# Interface substitutions in a minibinder against NusA

The starting design was a helical minibinder of 90 residues, modelled against the probable transcription termination protein NusA from Methanobacteriales.

Target sequence: MSIKFNSNEIRYIALFESMTGAMVKDCLVDEDHSKVTYVVKNGDMGLAIGKGGSTVNKVKRAVDKGVEIVEHSDDPTVFIKNLLAPAQLKSIKVLKKESGETIATVTADNTNKRIAIGKDGVNIERAKLLANRQHNISNIILK

Starting design: MSLEEEFLEMFKEFSPDELETFIRVFFRKGVEPTEEEAEEVRELAEKIMSLLYAEEEGGSSEEIREEKERYLRRLARLMAQIMERRERRQ

Predicted structure:
């Protein structure tokens, strides 16, 4: 479960932690879509956002990419919900198969499926990567 | 650009707090150091931070900038070596 960060990712993490005081659990830099996603320690969202968004706005001005923030959870179901926000989900089932592979199955109506998938599938692919890195989830299936 | 040069360019722009945070994150999220590596980084960082605080308090001089540059290069080289050690492992 050890995630290895390169120098550039460490720079993004350090900048965020220096500006916010929040602890970063994971960082995903998407150069193609000019975004960086910070997975912050459970309970640190208030530090990351700041009063009226003041802190996250400072981060957005300092970072050359769009900034997205997701709260980490030790509960994989809660973490997937956080990753797919603001989509409203009917159910999330995380099942470990006999192969040892773990799969998440997510149910939502069509409107919320589109929200979860995001433009060009960018959001669901981000969610799959982070769920894999943090909870060893091999796939997220939207039904 | 080499990893050493990349780190050096970053470090030249850091405040003391930014450097301290980068080192903490580097060891937490980048590479677990050996005891010897951690001690050498700490010693270099303490020296660099002392010079940065001196600049904030009394202004910069050519002597301070040159001494700071030397320690920054040593730190950048060391941290690049540590990261390259990690990258060669599987």
């Amino acid at each position: 479960m050890s995630i290895k960060f390169n120098s550039n990712e460490i720079r993004y993490i350090a900048l965020f932690e220096s500006m916010t005081g929040a602890m970063v659990k994971d960082c995903l830099v998407d150069e193609d879509h000019s975004k960086v996603t910070y997975v912050v320690k459970n309970g640190d969202m208030g530090l990351a956002i700041g009063k009226g968004g003041s802190t996250v706005n400072k981060v957005k001005r300092a970072v050359d990419k769009g900034v997205e923030i997701v709260e980490h959870s030790d509960d994989p179901t809660v973490f997937i919900k956080n990753l797919l926000a603001p989509a409203q989900l009917k159910s999330i089932k995380v099942l470990k198969k006999e192969s040892g592979e773990t799969i998440a199955t997510v149910t939502a109506d069509n409107t919320n499926k589109r929200i979860a998938i995001g433009k060009d599938g960018v959001n669901i692919e981000r969610a799959k990567l982070l769920a894999n890195r943090q909870h060893n989830i091999s796939n997220i299936i939207l039904k | 650009m080499s990893l050493e040069e990349e780190f050096l360019e970053m470090f030249k722009e850091f405040s003391p707090d930014e450097l301290e945070t980068f080192i903490r994150v580097f060891f937490r999220k980048g590479v677990e150091p050996t005891e010897e590596e951690a001690e050498e980084v700490r010693e270099l960082a303490e020296k660099i931070m002392s010079l940065l605080y001196a600049e904030e308090e009394g202004g910069s001089s050519e002597e301070i900038r040159e001494e700071k540059e030397r320690y920054l290069r040593r730190l950048a080289r060391l941290m690049a070596q540590i990261m390259e050690r990690r990258e060669r492992r599987q």

The binder's helix 2 lay along a target helix, with Thr21, Phe22, Val25 and Phe26 covering a surface around NusA Ile10 and Ala14. Binder Arg28 formed a salt bridge with NusA Glu17, while helices 1 and 4 met NusA Ser7.

All structures and binding effects came from computation rather than experiment. Each candidate was built on and compared with the reference, the best design up to that point. Residues belong to the binder unless assigned to NusA or the target.

## Val25→Phe + Lys29→Ile

Val25 rested against NusA Ile10, Ile13 and Ala14. Loop residue Lys29 touched NusA Phe5 and hydrogen-bonded to the target's Lys25 backbone. Modelled with the target, the candidate seemed a much weaker binder. No reliable pose emerged, possibly reflecting crowding by phenylalanine or loss of the hydrogen bond.

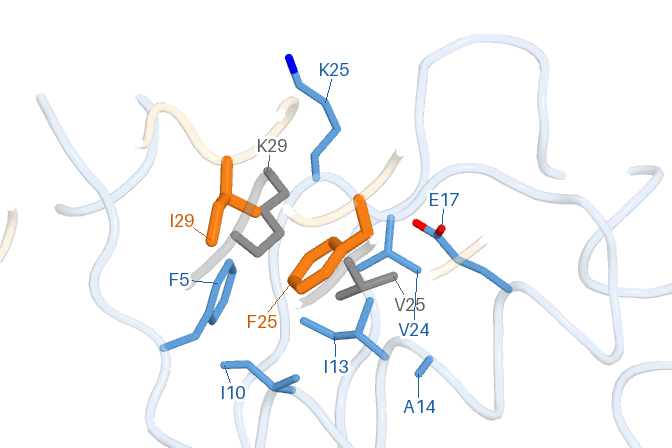
Val25→Phe + Lys29→Ile, with old side chains gray, new ones orange, and target residues including Phe5, Ile10 and Ala14 blue. These views use one predicted model apiece and draw its polar contacts as dashes; some don't hold up in repeat predictions, and the text doesn't count them.

## Val25→Leu + Gly30→Trp

Val25 covered the target's hydrophobic patch, while loop residue Gly30 grazed NusA Phe5 and Ile10. With these substitutions, predicted affinity fell sharply. The binder could not be placed confidently, and one or both larger side chains may have lacked room.

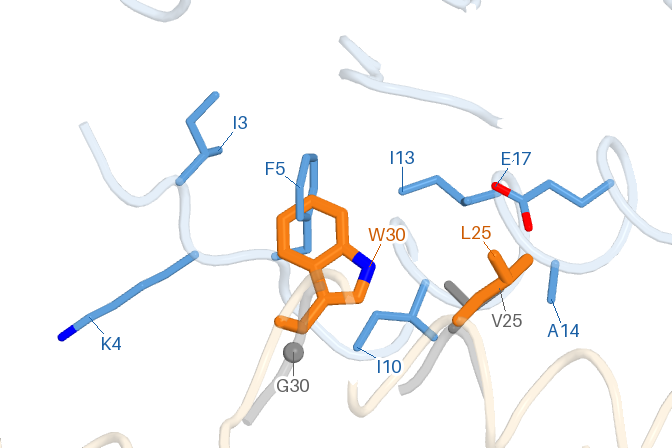
Val25→Leu + Gly30→Trp, overlaid on the reference pose, near NusA Phe5, Ile10 and Ile13.

## Arg28→Lys + Lys29→Tyr

Arg28, in helix 2, paired with NusA Glu17 and bonded to the target's Val24 backbone, beside Lys29's backbone bond. The prediction classed this candidate as strongly affinity-reducing. Lys28 only brushed NusA Glu17 and Met23, while Tyr29 met target Phe5, Ile10 and Ile13 and hydrogen-bonded to Glu17. The pose shifted, and these gains apparently could not replace the lost polar anchors.

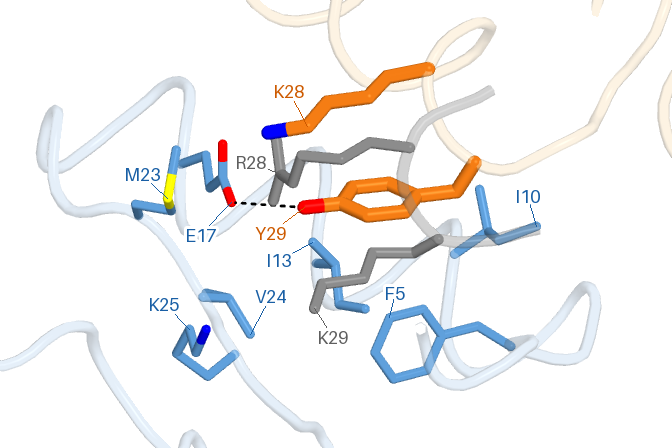
Arg28→Lys + Lys29→Tyr near NusA Phe5, Glu17 and Val24.

## Glu6→Tyr + Phe7→Ile

In helix 1, Glu6 hydrogen-bonded to NusA Ser7, and Phe7 leaned against it. Predicted binding was far worse than the reference's. No dependable pose was found, leaving the cause unclear.

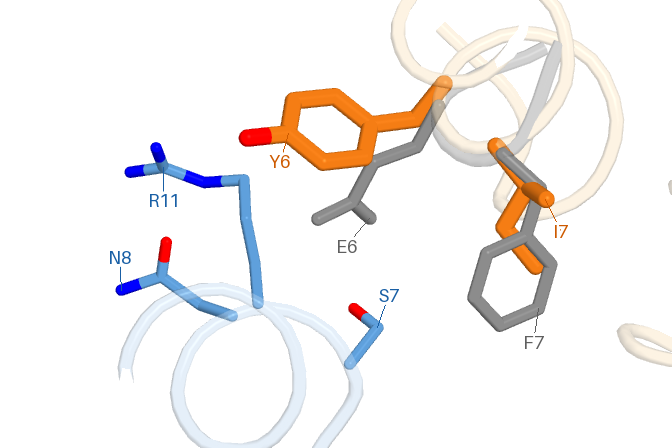
Glu6→Tyr + Phe7→Ile, overlaid on the reference pose, near NusA Ser7, Asn8 and Arg11.

## Phe26→Leu + Gly30→Leu

Phe26 contacted NusA Ile10 from helix 2, and Gly30 lay at the interface edge. The modelled candidate appeared to bind much more weakly. It adopted a different pose, with Leu26 against NusA Glu17 and Leu30 against NusA Ile13, suggesting that the pair fitted the original arrangement poorly.

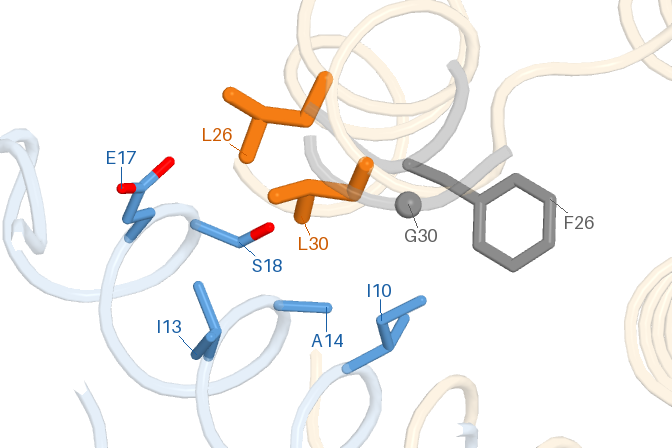
Phe26→Leu + Gly30→Leu near NusA Ile10, Ile13 and Glu17, with the reference overlaid on the new pose.

## Thr21→Ser + Lys29→Asn

Thr21, in helix 2, touched NusA Ala14, Glu17 and Ser18, while Lys29 reached target Phe5 and Lys25. When the binder carried both substitutions, its predicted affinity rose, and it became the reference.

Ser21 kept contact with NusA Ala14 and Ser18. Asn29 settled against target Lys4, Phe5 and Ile10, hydrogen-bonding to the Phe5 backbone. NusA Ile10 also gained contact with Met83 and lost it with Phe26. A short amide plausibly suited the target loop's exposed backbone, although neither substitution was tested alone.

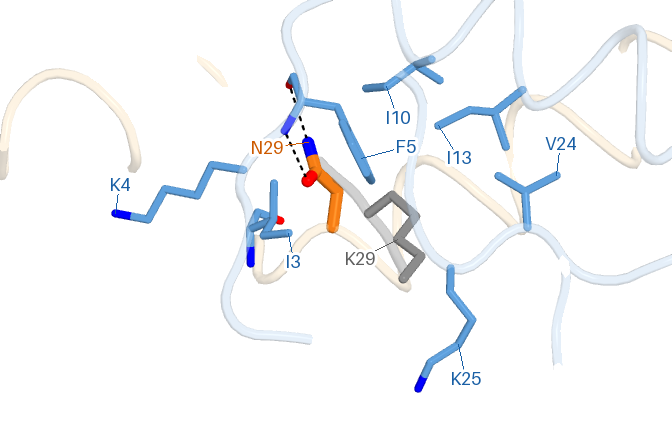
Lys29→Asn near NusA Lys4, Phe5 and Ile10.

## Phe22→Glu + Arg86→Asn

Phe22, in helix 2, covered NusA Ile10, Arg11 and Ala14, and Arg86, in helix 4, touched NusA Lys4. This pair was computed to be strongly affinity-reducing. No convincing complex formed, perhaps because a carboxylate was costly to bury where the ring had been.

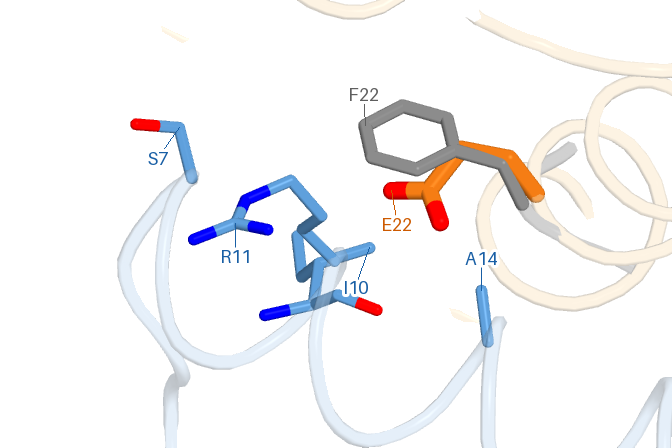
Phe22→Glu, overlaid on the reference pose, near NusA Ile10, Arg11 and Ala14.

## Phe7→Tyr + Met83→Asp

Phe7 touched NusA Ser7, while Met83, in helix 4, lay against target Asn6 and Ile10. Computed binding fell far short of the reference's. Tyr7 preserved its contact, but Asp83 made no lasting one, and Asn29 lost its backbone bond. The short, charged aspartate was probably a poor replacement beside NusA Ile10.

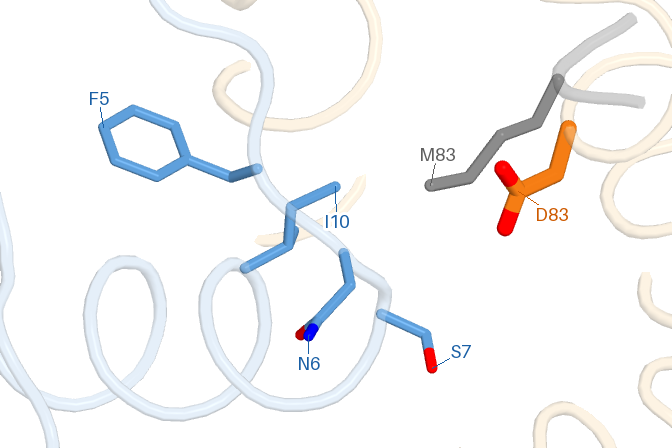
Met83→Asp near NusA Asn6 and Ile10.

## Met10→Ile + Arg86→His

Met10, in helix 1, spanned NusA Ser7 and Arg11, and Arg86 met NusA Lys4. In the modelled complex, the candidate seemed a far weaker binder. Binder Ile10 retained only NusA Arg11, and His86 skimmed target Phe5 and Ile10. The pose shifted, and new helix 1 contacts with NusA Arg11 apparently did not offset those lost at Ser7.

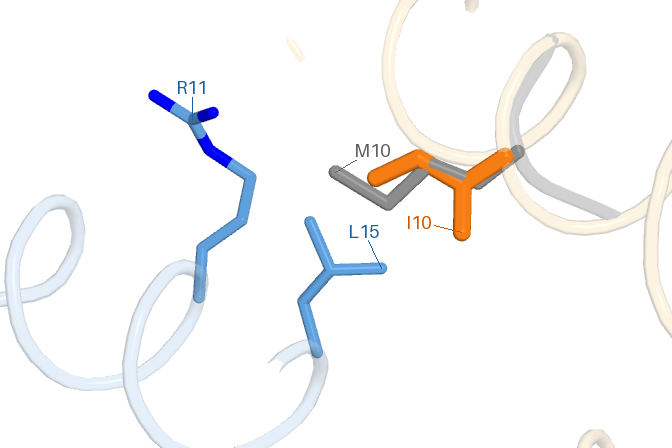
Met10→Ile near NusA Arg11 and Leu15, with the reference overlaid on the new pose.

## Glu18→Lys + Ser21→Pro

In helix 2, Glu18 grazed NusA Ala14, Leu15 and Ser18, while Ser21 rested on target Ala14 and Ser18. With this pair, expected affinity dropped steeply. The pose was uncertain; proline, lacking a backbone amide hydrogen, may have disturbed the helix.

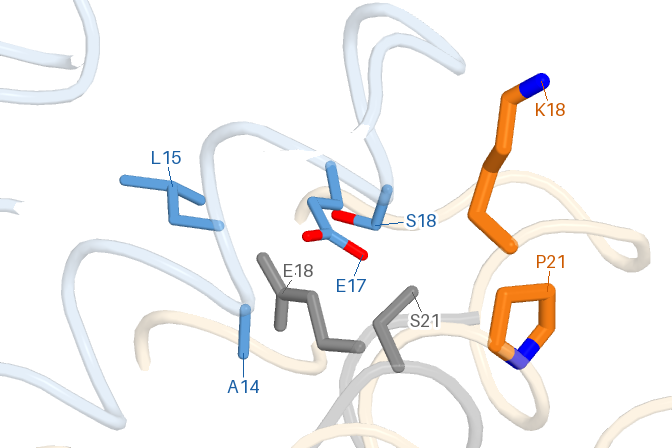
Glu18→Lys + Ser21→Pro near NusA Ala14, Leu15 and Ser18.

## Met10→Ile + Arg24→Lys

Met10 touched NusA Ser7 and Arg11, and Arg24, in helix 2, formed a salt bridge with NusA Glu17. The prediction classed the candidate as roughly affinity-neutral, and the reference was retained. Isoleucine kept methionine's contacts, whereas Lys24 made no stable contact. That bridge thus seemed dispensable, and the earlier decline with Met10→Ile more likely involved His86.

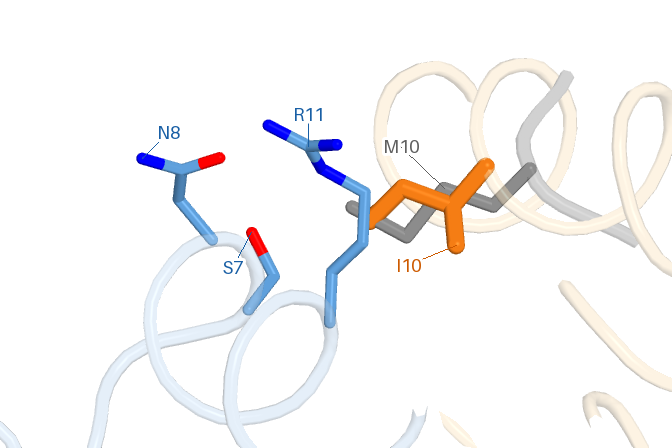
Met10→Ile near NusA Ser7, Asn8 and Arg11.

## Glu6→His + Asn29→Glu

Glu6 hydrogen-bonded to NusA Ser7, and Asn29 to the target's Phe5 backbone. Predicted binding was much poorer than the reference's. His6 preserved its bond, but Glu29 merely rested against NusA Phe5, and Met83 lost its packing. Glutamate's inability to donate a side-chain hydrogen bond may have contributed.

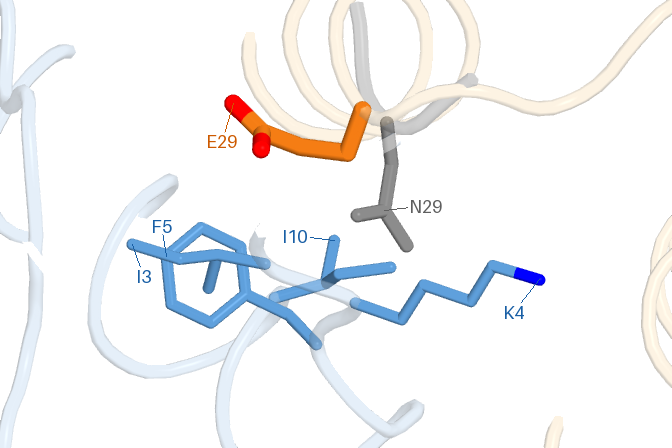
Asn29→Glu near NusA Lys4 and Phe5.

## Phe22→Asn + Arg86→Glu

Phe22 sat on NusA Ile10, Arg11 and Ala14, and Arg86 on NusA Lys4. The modelled candidate looked a much weaker binder. It had no trustworthy pose, consistent with lost aromatic packing, an unfavorable charge reversal, or both.

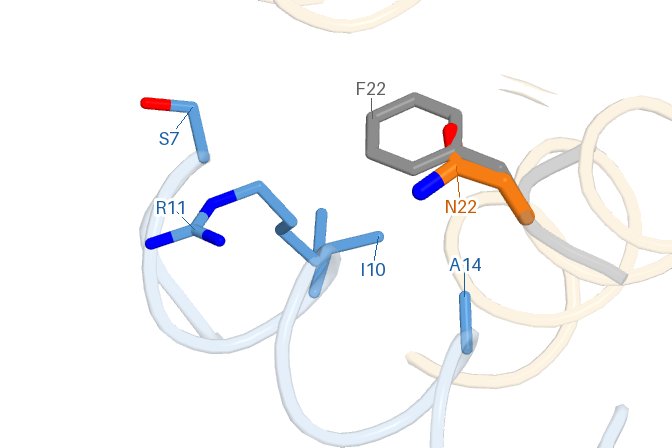
Phe22→Asn, overlaid on the reference pose, near NusA Ile10, Arg11 and Ala14.

## Glu18→Met + Arg86→Lys

Glu18 made only glancing contact around NusA Leu15, while Arg86 touched NusA Lys4. With both substitutions, predicted affinity increased, and this candidate became the reference.

Met18 lay against NusA Arg11, Ala14 and Leu15, plausibly extending the hydrophobic interface. Lys86 touched NusA Ile3 and bonded to the target's Met1 backbone. Ser21 and Asn29 gained hydrogen bonds to the backbones of NusA Ala14 and Lys4, respectively, and Val31 reached NusA Ile3. Either substitution could have driven the gain.

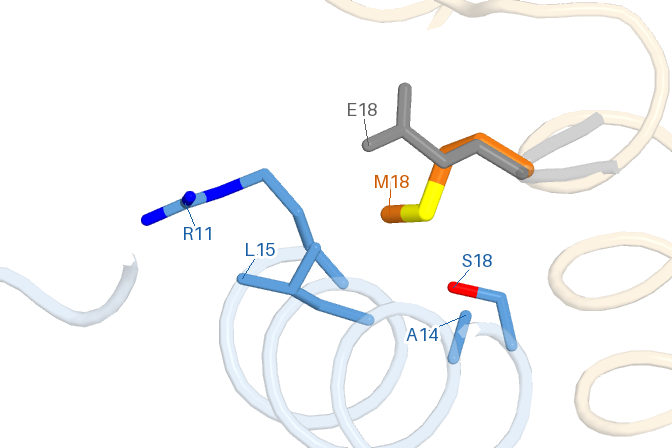
Glu18→Met near NusA Arg11, Ala14 and Leu15.

## Ser21→Val + Asn29→Trp

Ser21 bonded to the target backbone at Ala14, and Asn29 at Lys4 and Phe5. The pair was predicted to be strongly affinity-reducing. Val21 still touched NusA Ala14 and Ser18, and Trp29 covered target Ile3, Phe5 and Lys25. The backbone bonds vanished, however, as did Arg28's, and packing apparently could not compensate.

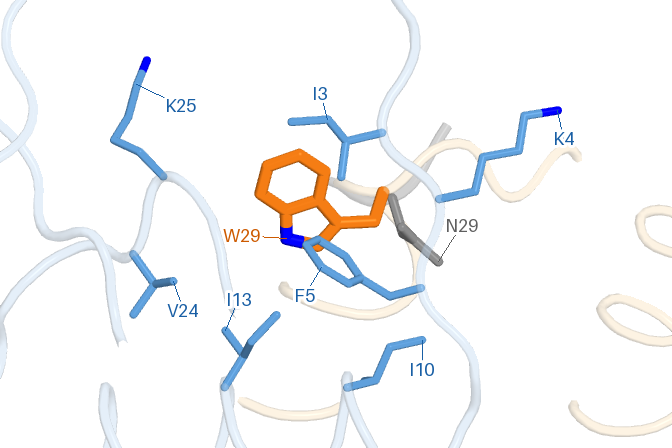
Asn29→Trp near NusA Ile3, Phe5 and Lys25.

## Ser21→Asn + Arg24→Trp

Ser21 engaged NusA Ala14 and Ser18, and Arg24 paired with NusA Glu17. Computed binding was far worse than the reference's. Asn21 retained only NusA Ser18, Trp24 found no steady partner, and Lys86 and Gln90 lost bonds to the target backbone. Since losing the Arg24 bridge had been tolerated, added bulk seemed the likelier cause.

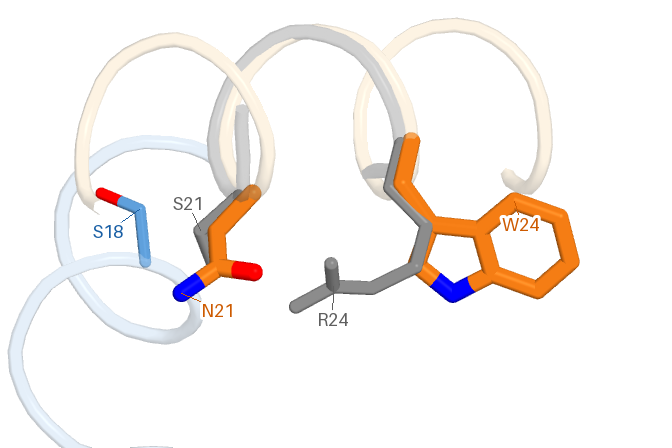
Ser21→Asn + Arg24→Trp near NusA Ser18, with the reference overlaid on the new pose.

## Val25→Leu + Glu87→Leu

Val25 sat against NusA Ile10, Ile13 and Ala14, while Glu87, in helix 4, scarcely reached NusA Ile3. Once modelled, the candidate seemed a far weaker binder. Like the other candidates that enlarged position 25, it lacked a reliable pose, suggesting limited space there, although that position never changed alone.

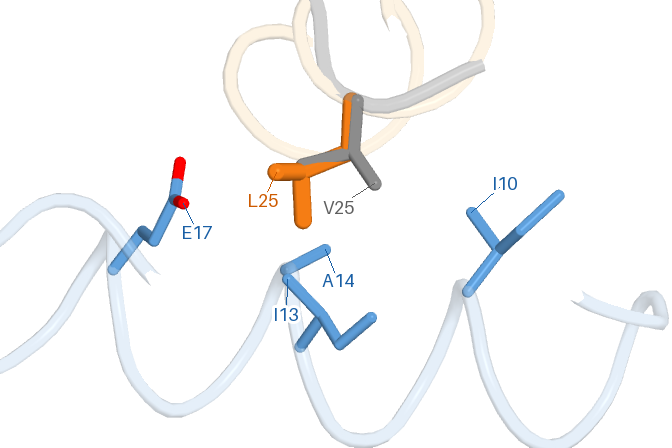
Val25→Leu, overlaid on the reference pose, near NusA Ile10, Ile13 and Ala14.

## Glu18→Met + Thr21→Ser + Lys29→Asn + Arg86→Lys

The best design carried these four substitutions. It had a confidently modelled interface and was predicted to bind far better than the starting design.

Final design: MSLEEEFLEMFKEFSPDMLESFIRVFFRNGVEPTEEEAEEVRELAEKIMSLLYAEEEGGSSEEIREEKERYLRRLARLMAQIMERKERRQ

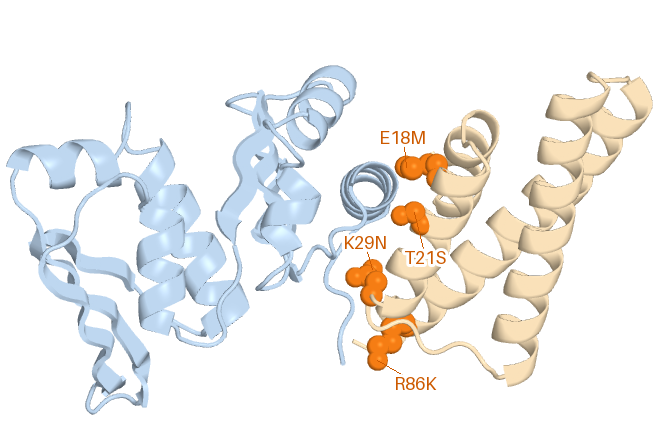
The final complex, with NusA pale blue, the binder pale orange and the substituted side chains as orange spheres.

The predictions favored a nonpolar helix 2 face over NusA Ile10, Ile13, Ala14 and Leu15, made of flexible Met18, aromatic Phe22 and compact Val25. Around it, they favored hydrogen bonds to the target backbone from a small serine at 21, a short amide at 29 and arginine at 28, which also paired with NusA Glu17. Nonpolar Met83 and a long, basic side chain at 86 suited the target's N-terminal loop, while helix 1 held NusA Ser7.

Conservative substitutions at 10 and 24 were tolerated together. Because all substitutions came in pairs, individual preferences remained inferences, but the predictions disfavored candidates with extra bulk at 25 or 30, polar residues at 22, aspartate at 83, proline or larger replacements for Ser21, and aromatic, aliphatic or acidic residues at 29.